Interviewer: The target is a carrier domain-containing protein from Pseudomonadota: MSARELWLKQALSELLEVDAAQISVTQTFAEQGVDSLIGLRLTRKLEDALGVEVDLEWLFDHPSIHALAQFLDSRFGALDATPSRMDHQRRIDA

The starting minibinder is: MEEEEEEFERLLRRLRNRADARRVLERLVEIAERLLERSRDRDREKRENIKQLLRAILRLKRRIEEYSIKRLARVIKIYFKAIIKLKREA

Structure prediction before any mutation:
């Protein structure tokens, strides 16, 4: 699981008020109970974390954590993978 | 509120070009601004969500040439549904 996927998983678990283990990175946001309002809150968390403007429609164009993470990585480069560096991995186990 | 939703749906159905899309986006901005004006200062999260939505709508309006007409209609509907949800929370 990429660092972007892990971050999105944790963020969404907070917004939906469920355990992160219940969040699927492959099922759609809509299937997991994300409506436009929760989606808007997720974009705000993303804007704060990325330091760039994030459009709500991106969540609909890339409607799962996996798809959105791929889009964000392709557009902004892989987010800092510091916690998951290979040679002396201190992997983020979430 | 039903009148505004019906008017908006009518405008979306008439979306044939970017000039029409710009007019619809301007209407959406007006709706969001009215919602912000009617909200209480103590409803901080709601007000911040409205402000974020306004910024997103204005960004879309600035980048209107980057979108197909079909995509504009879809994205505008997404933002409108978000506004409606915020209104219902009030």

Designer: All structures and all effects of sequence changes here are inferred from computer modelling, not measured.

Interviewer: What happens with Gln52Glu, Arg71Glu and Val75Phe in the binder?

Designer: The mutant is predicted to be strongly deleterious, with no reliable placement on the target. Originally, Gln52 in helix 3 lies against target Leu40 and Arg44 and hydrogen-bonds to Thr43. In helix 4, Val75 touches target Glu57, and Arg71 forms a salt bridge with Asp61. Reversing that charge plausibly brings repulsion.

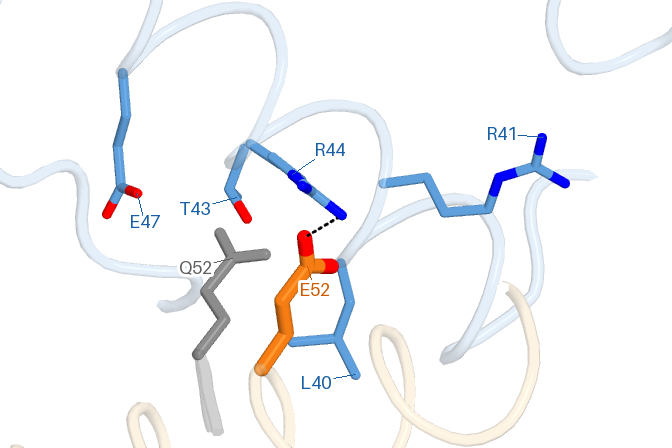
Gln52Glu is shown near target Leu40, Thr43 and Arg44, with the old side chain gray, the new one orange and target residues blue. Dashes in these pictures mark polar contacts in a single prediction; the text follows the consensus of the predictions, so the two can differ.

Interviewer: How about Glu48Asp, Gln52Met, Tyr67His and Leu86Lys?

Designer: These are also predicted to be strongly deleterious, leaving the binding mode uncertain. Glu48 only grazes target Arg44, but the binder's loop residue Tyr67 hydrogen-bonds to target Glu57, and Leu86 rests on target Leu37. Lysine may suit that greasy spot poorly.

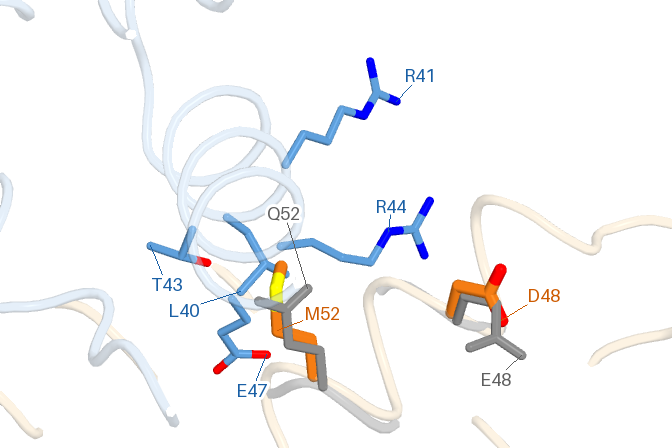
Gln52Met and Glu48Asp are overlaid on the earlier pose near target Leu40 and Arg44.

Interviewer: And Arg59Asn, Tyr79His and Leu86Tyr?

Designer: The prediction is heavily deleterious, without a trustworthy pose. In the incumbent, the best design so far, Arg59 on helix 3 bridges target Glu53 and Asp55, which short, neutral asparagine cannot do. Tyr79 on helix 4 touches target Leu56 and hydrogen-bonds to Glu57, so several contacts are at stake.

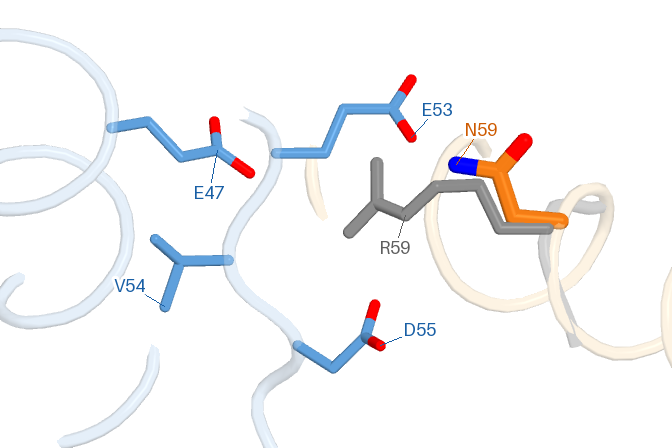
Arg59Asn is overlaid on the earlier pose near target Glu53 and Asp55.

Interviewer: What about Arg55Tyr, Arg71Glu, Val75Tyr and Glu89Leu?

Designer: They are predicted to be strongly deleterious, and no dependable complex emerges. The incumbent's Arg55 only brushes target Glu47, while Glu89 touches target Leu37. Likelier problems are the charge reversal facing target Asp61 and a bulky ring where valine fits against target Glu57.

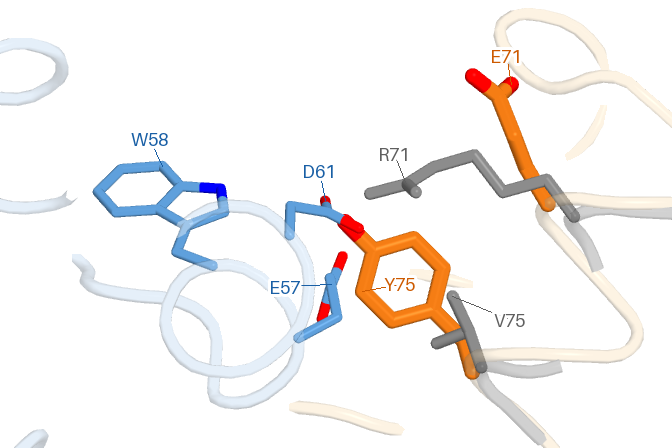
Val75Tyr and Arg71Glu are overlaid on the earlier pose near target Glu57 and Asp61.

Interviewer: Take Arg63Tyr, Tyr79Leu, Lys85Val and Glu89Asp.

Designer: That combination is predicted to be severely deleterious. Tyr63 loses arginine's salt bridge to target Asp55, and Val85 loses lysine's to Asp35, though it still touches Leu37. Leu79 hardly reaches target Leu56, and Asp89 makes no lasting contact. The unchanged Arg59 also releases target Asp55; a new bridge from Arg71 to target Glu57 apparently cannot compensate.

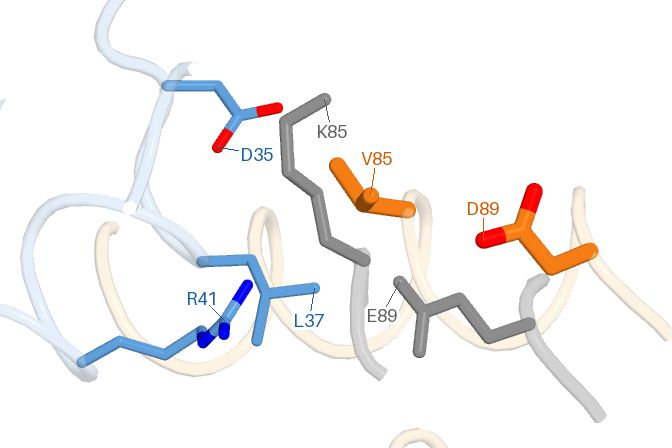
Lys85Val and Glu89Asp are shown near target Asp35 and Leu37.

Interviewer: How do Gln52Lys, Arg55Glu and Arg63Ile fare?

Designer: A large deleterious effect is predicted, with the pose unresolved. Isoleucine cannot keep Arg63's bridge to target Asp55. Lys52 could also clash electrostatically with target Arg44, and Glu55 with target Glu47.

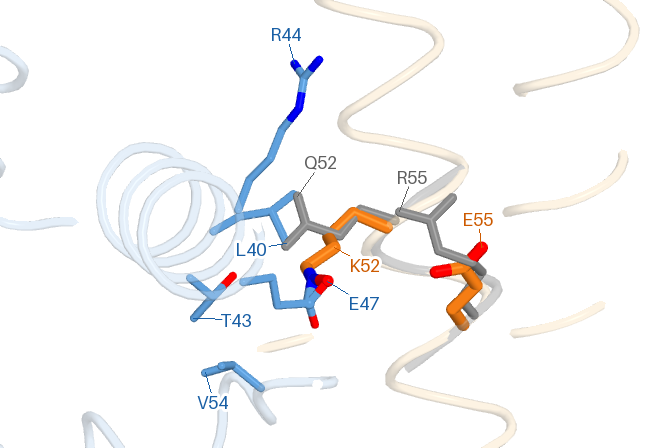
Gln52Lys and Arg55Glu are shown near target Arg44 and Glu47.

Interviewer: Consider Arg55Gly, Arg59His, Val75Thr and Tyr79Phe.

Designer: This mutant is predicted to be strongly deleterious and has no convincing placement. Mostly neutral histidine is a poor substitute for arginine beside target Glu53 and Asp55. Phenylalanine lacks the hydroxyl that bonds to target Glu57, and glycine may loosen the binder's helix 3.

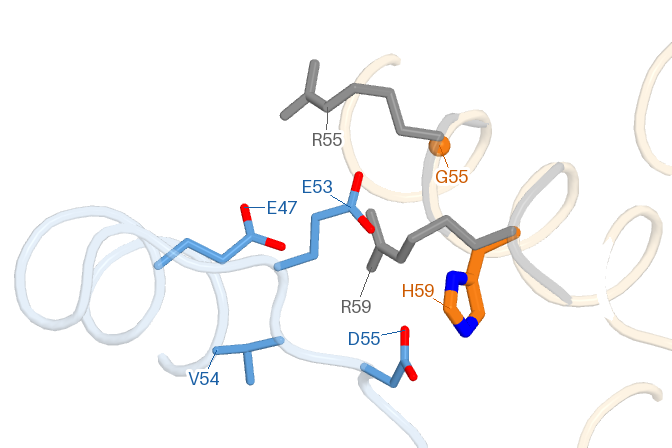
Arg59His and Arg55Gly are overlaid on the earlier pose near target Glu47, Glu53 and Asp55.

Interviewer: And Leu53Ala, Arg59His, Arg74Gln and Lys85Phe?

Designer: Strongly deleterious is again the prediction, with no settled pose. Leu53 merely grazes target Leu40, but the other replacements all remove positive charges paired with target carboxylates. These include Arg74's bridge to target Asp61, which accompanies a hydrogen bond to the Phe60 backbone.

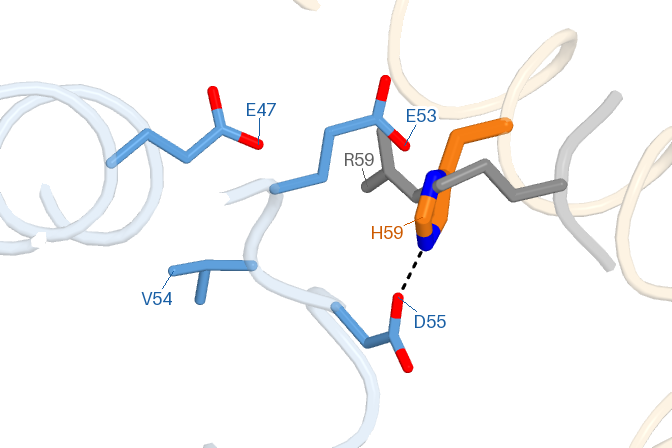
Arg59His is shown near target Glu53 and Asp55.

Interviewer: What follows from Asn49Phe, Arg59Tyr, Ile78His and Tyr79His?

Designer: They are predicted to be heavily deleterious, and the docking is uncertain. The incumbent's Asn49 touches target Leu40, while Ile78 nestles against target Leu56, Glu57 and Phe60. Polar histidine may fit that largely hydrophobic patch badly, although losing Arg59 could matter as much.

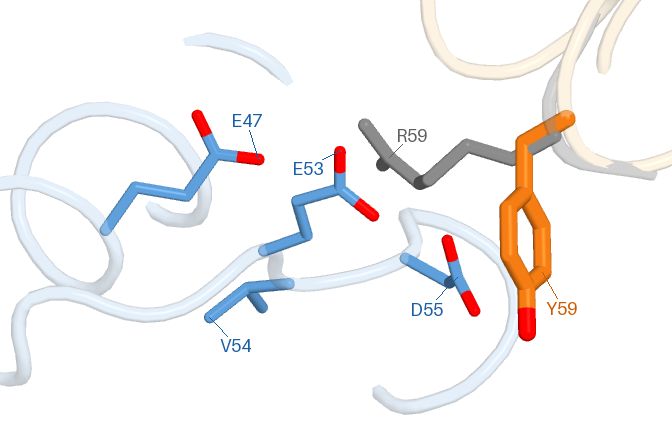
Arg59Tyr is overlaid on the earlier pose near target Glu53 and Asp55.

Interviewer: What of Lys81Ser, Ala82Ser and Glu89Val?

Designer: These are predicted to be deleterious, plainly but less severely. Lys81 and Ala82 in helix 4 just brush target Ser36. Ser82 gains a hydrogen bond to it, but Ser81 and Val89 have no steady partner, and the binder's Asn49 leaves target Leu40. The lost packing may outweigh the new bond.

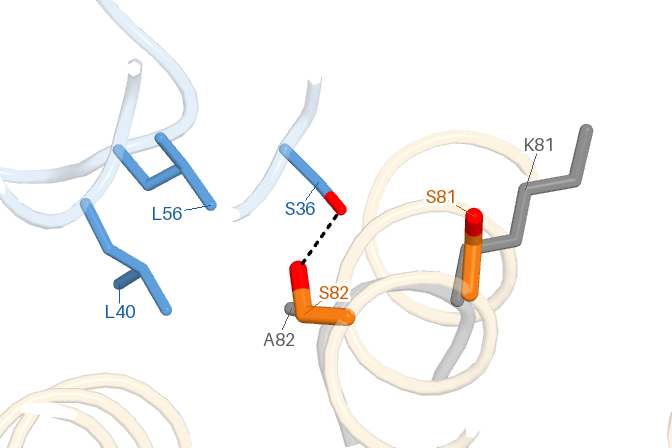
Ala82Ser and Lys81Ser are shown near target Ser36.

Interviewer: How about Glu48Asp, Arg59Val, Ile78Ala and Ala82Gln?

Designer: The mutant is predicted to be strongly deleterious, lacking any reliable pose. Valine cannot form Arg59's salt bridges, alanine probably leaves a gap against target Leu56 and Phe60, and glutamine may crowd target Ser36.

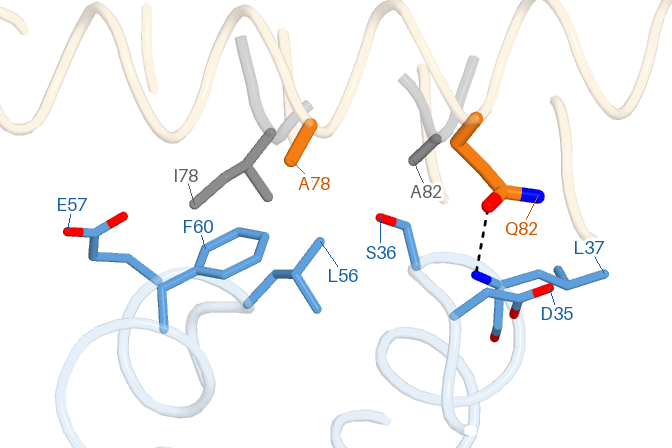
Ile78Ala and Ala82Gln are shown near target Ser36, Leu56 and Phe60.

Interviewer: And Ala56Lys, Tyr79His and Leu86Ile?

Designer: This set is predicted to be strongly beneficial and becomes the incumbent. Ala56 in helix 3 has no steady contact, whereas Lys56 lies along target Leu40, forms a salt bridge with Glu47 and hydrogen-bonds to the Val54 backbone. Lysine's greasy stem and charged tip suit that mixed surface, making it the likeliest contributor, though it is not isolated. His79 keeps target Leu56 but loses the Glu57 bond, and Ile86 keeps Leu37. The binder's Glu48 also gains a bridge to target Arg44.

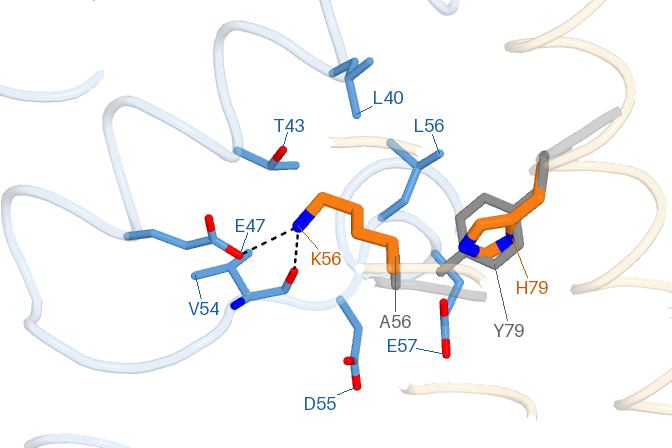
Ala56Lys and Tyr79His are shown near target Leu40, Glu47, Val54 and Leu56.

Interviewer: From there, what do Arg59Met, Arg71Phe, Lys85Ile and Ile86Val do?

Designer: They are predicted to be severely deleterious, with no credible placement. Hydrophobic side chains cannot sustain the bridges to target Glu53, Asp55, Asp61 and Asp35, and valine offers Leu37 less surface. Retaining Lys56 does not rescue the mutant.

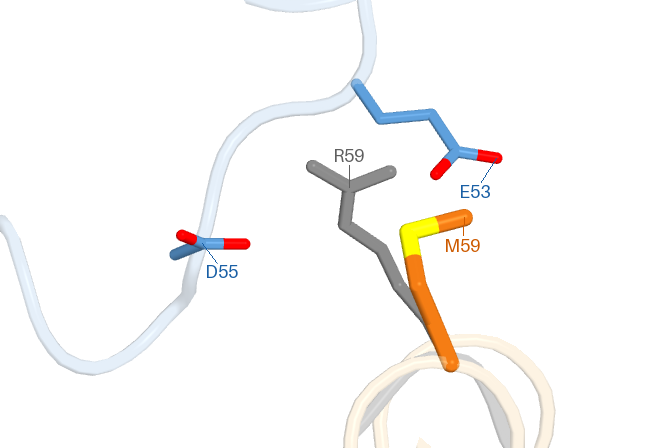
Arg59Met is overlaid on the earlier pose near target Glu53 and Asp55.

Interviewer: What about Glu3Pro, Glu9Arg, Asn49Met and Gln52Leu?

Designer: These are predicted to be clearly beneficial, giving a new incumbent. Asn49 touches only target Leu37 in the preceding design; Met49 spreads across Leu37, Leu40, Arg41 and Arg44. Leu52 keeps glutamine's packing on target Leu40 and Arg44, and the binder's Glu45 gains a bridge to Arg44. Nonpolar side chains plausibly suit these leucines and arginine stems. The helix 1 replacements make no steady target contact, so contacts cannot explain any part they play.

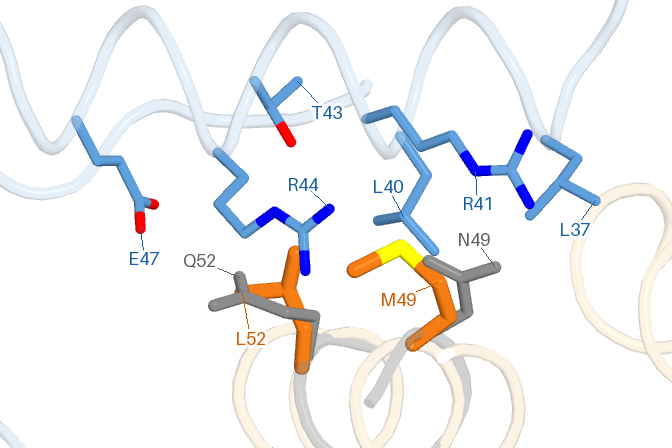
Gln52Leu and Asn49Met are shown near target Leu37, Leu40, Arg41 and Arg44.

Interviewer: How do Arg59Tyr, Arg71Glu and Arg74Lys compare?

Designer: The predicted effect is plainly deleterious. Tyr59 still leans on target Glu53 but forms neither salt bridge, and Glu71 loses target Asp61. Lys74 preserves its own bridge to Asp61, so the other replacements are more suspect.

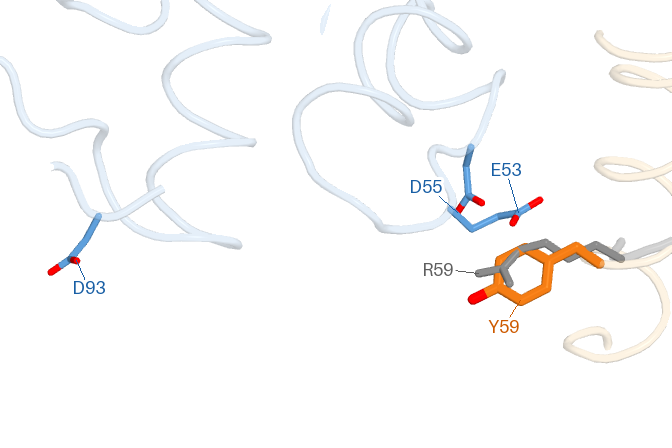
Arg59Tyr is shown near target Glu53 and Asp55.

Interviewer: And Glu45Gln, Arg55Glu, Arg59Lys and Ile86Lys?

Designer: They are predicted to be strongly deleterious, even though Lys59 keeps arginine's bridges. Gln45 gives up those to target Arg41 and Arg44, and the binder's Met49 slips off Arg44. Glu55 sits near target Glu53 and Lys86 near target Arg41, so like-charge repulsion probably adds to the loss.

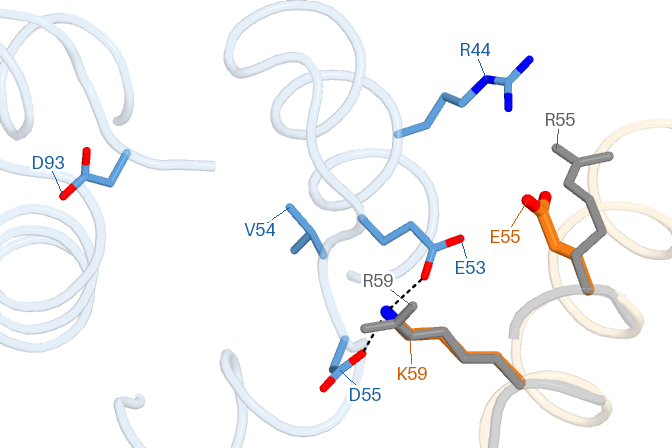
Arg59Lys and Arg55Glu are shown near target Glu53 and Asp55.

Interviewer: Which design comes out best overall?

Designer: The one carrying Glu3Pro, Glu9Arg, Asn49Met, Gln52Leu, Ala56Lys, Tyr79His and Leu86Ile, which is predicted to be far better than the start, with a confidently modelled interface: MEPEEEEFRRLLRRLRNRADARRVLERLVEIAERLLERSRDRDREKREMIKLLLRKILRLKRRIEEYSIKRLARVIKIHFKAIIKIKREA

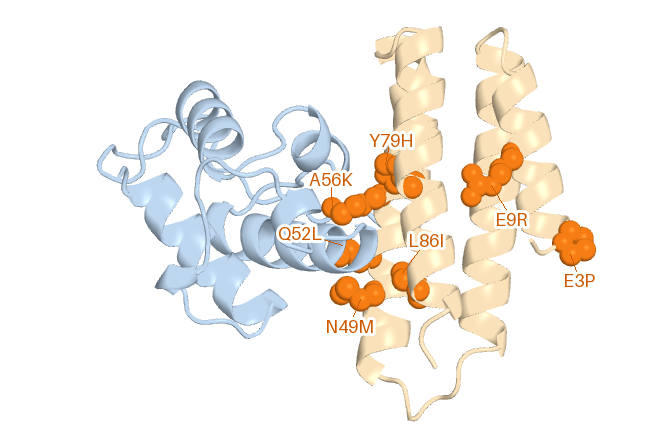
The final complex shows the target in pale blue, the binder in pale orange and side chains differing from the start as orange spheres.

Interviewer: What does this target want from a binder?

Designer: The predictions favor hydrophobic packing surrounded by complementary charges, delivered by helices 3 and 4. Binder Met49, Leu52 and Leu53 cover target Leu40, Ile78 meets Leu56 and Phe60, and Ile86 covers Leu37. Compact Val75 and Ala82 fit alongside, and histidine is tolerated at binder position 79.

They also favor long, positive side chains facing the target's acids: binder Lys56 for Glu47, Arg59 for Glu53 and Asp55, Arg63 for Asp55, Arg71 and Arg74 for Asp61, and Lys85 for Asp35. Binder Glu45 supplies the negative partner for target Arg41 and Arg44.

They disfavor removing those charges, shrinking Ile78 or making it polar, and placing glutamate at binder position 55 or 71 or lysine at 86. Because replacements always come in groups, each individual preference remains an inference.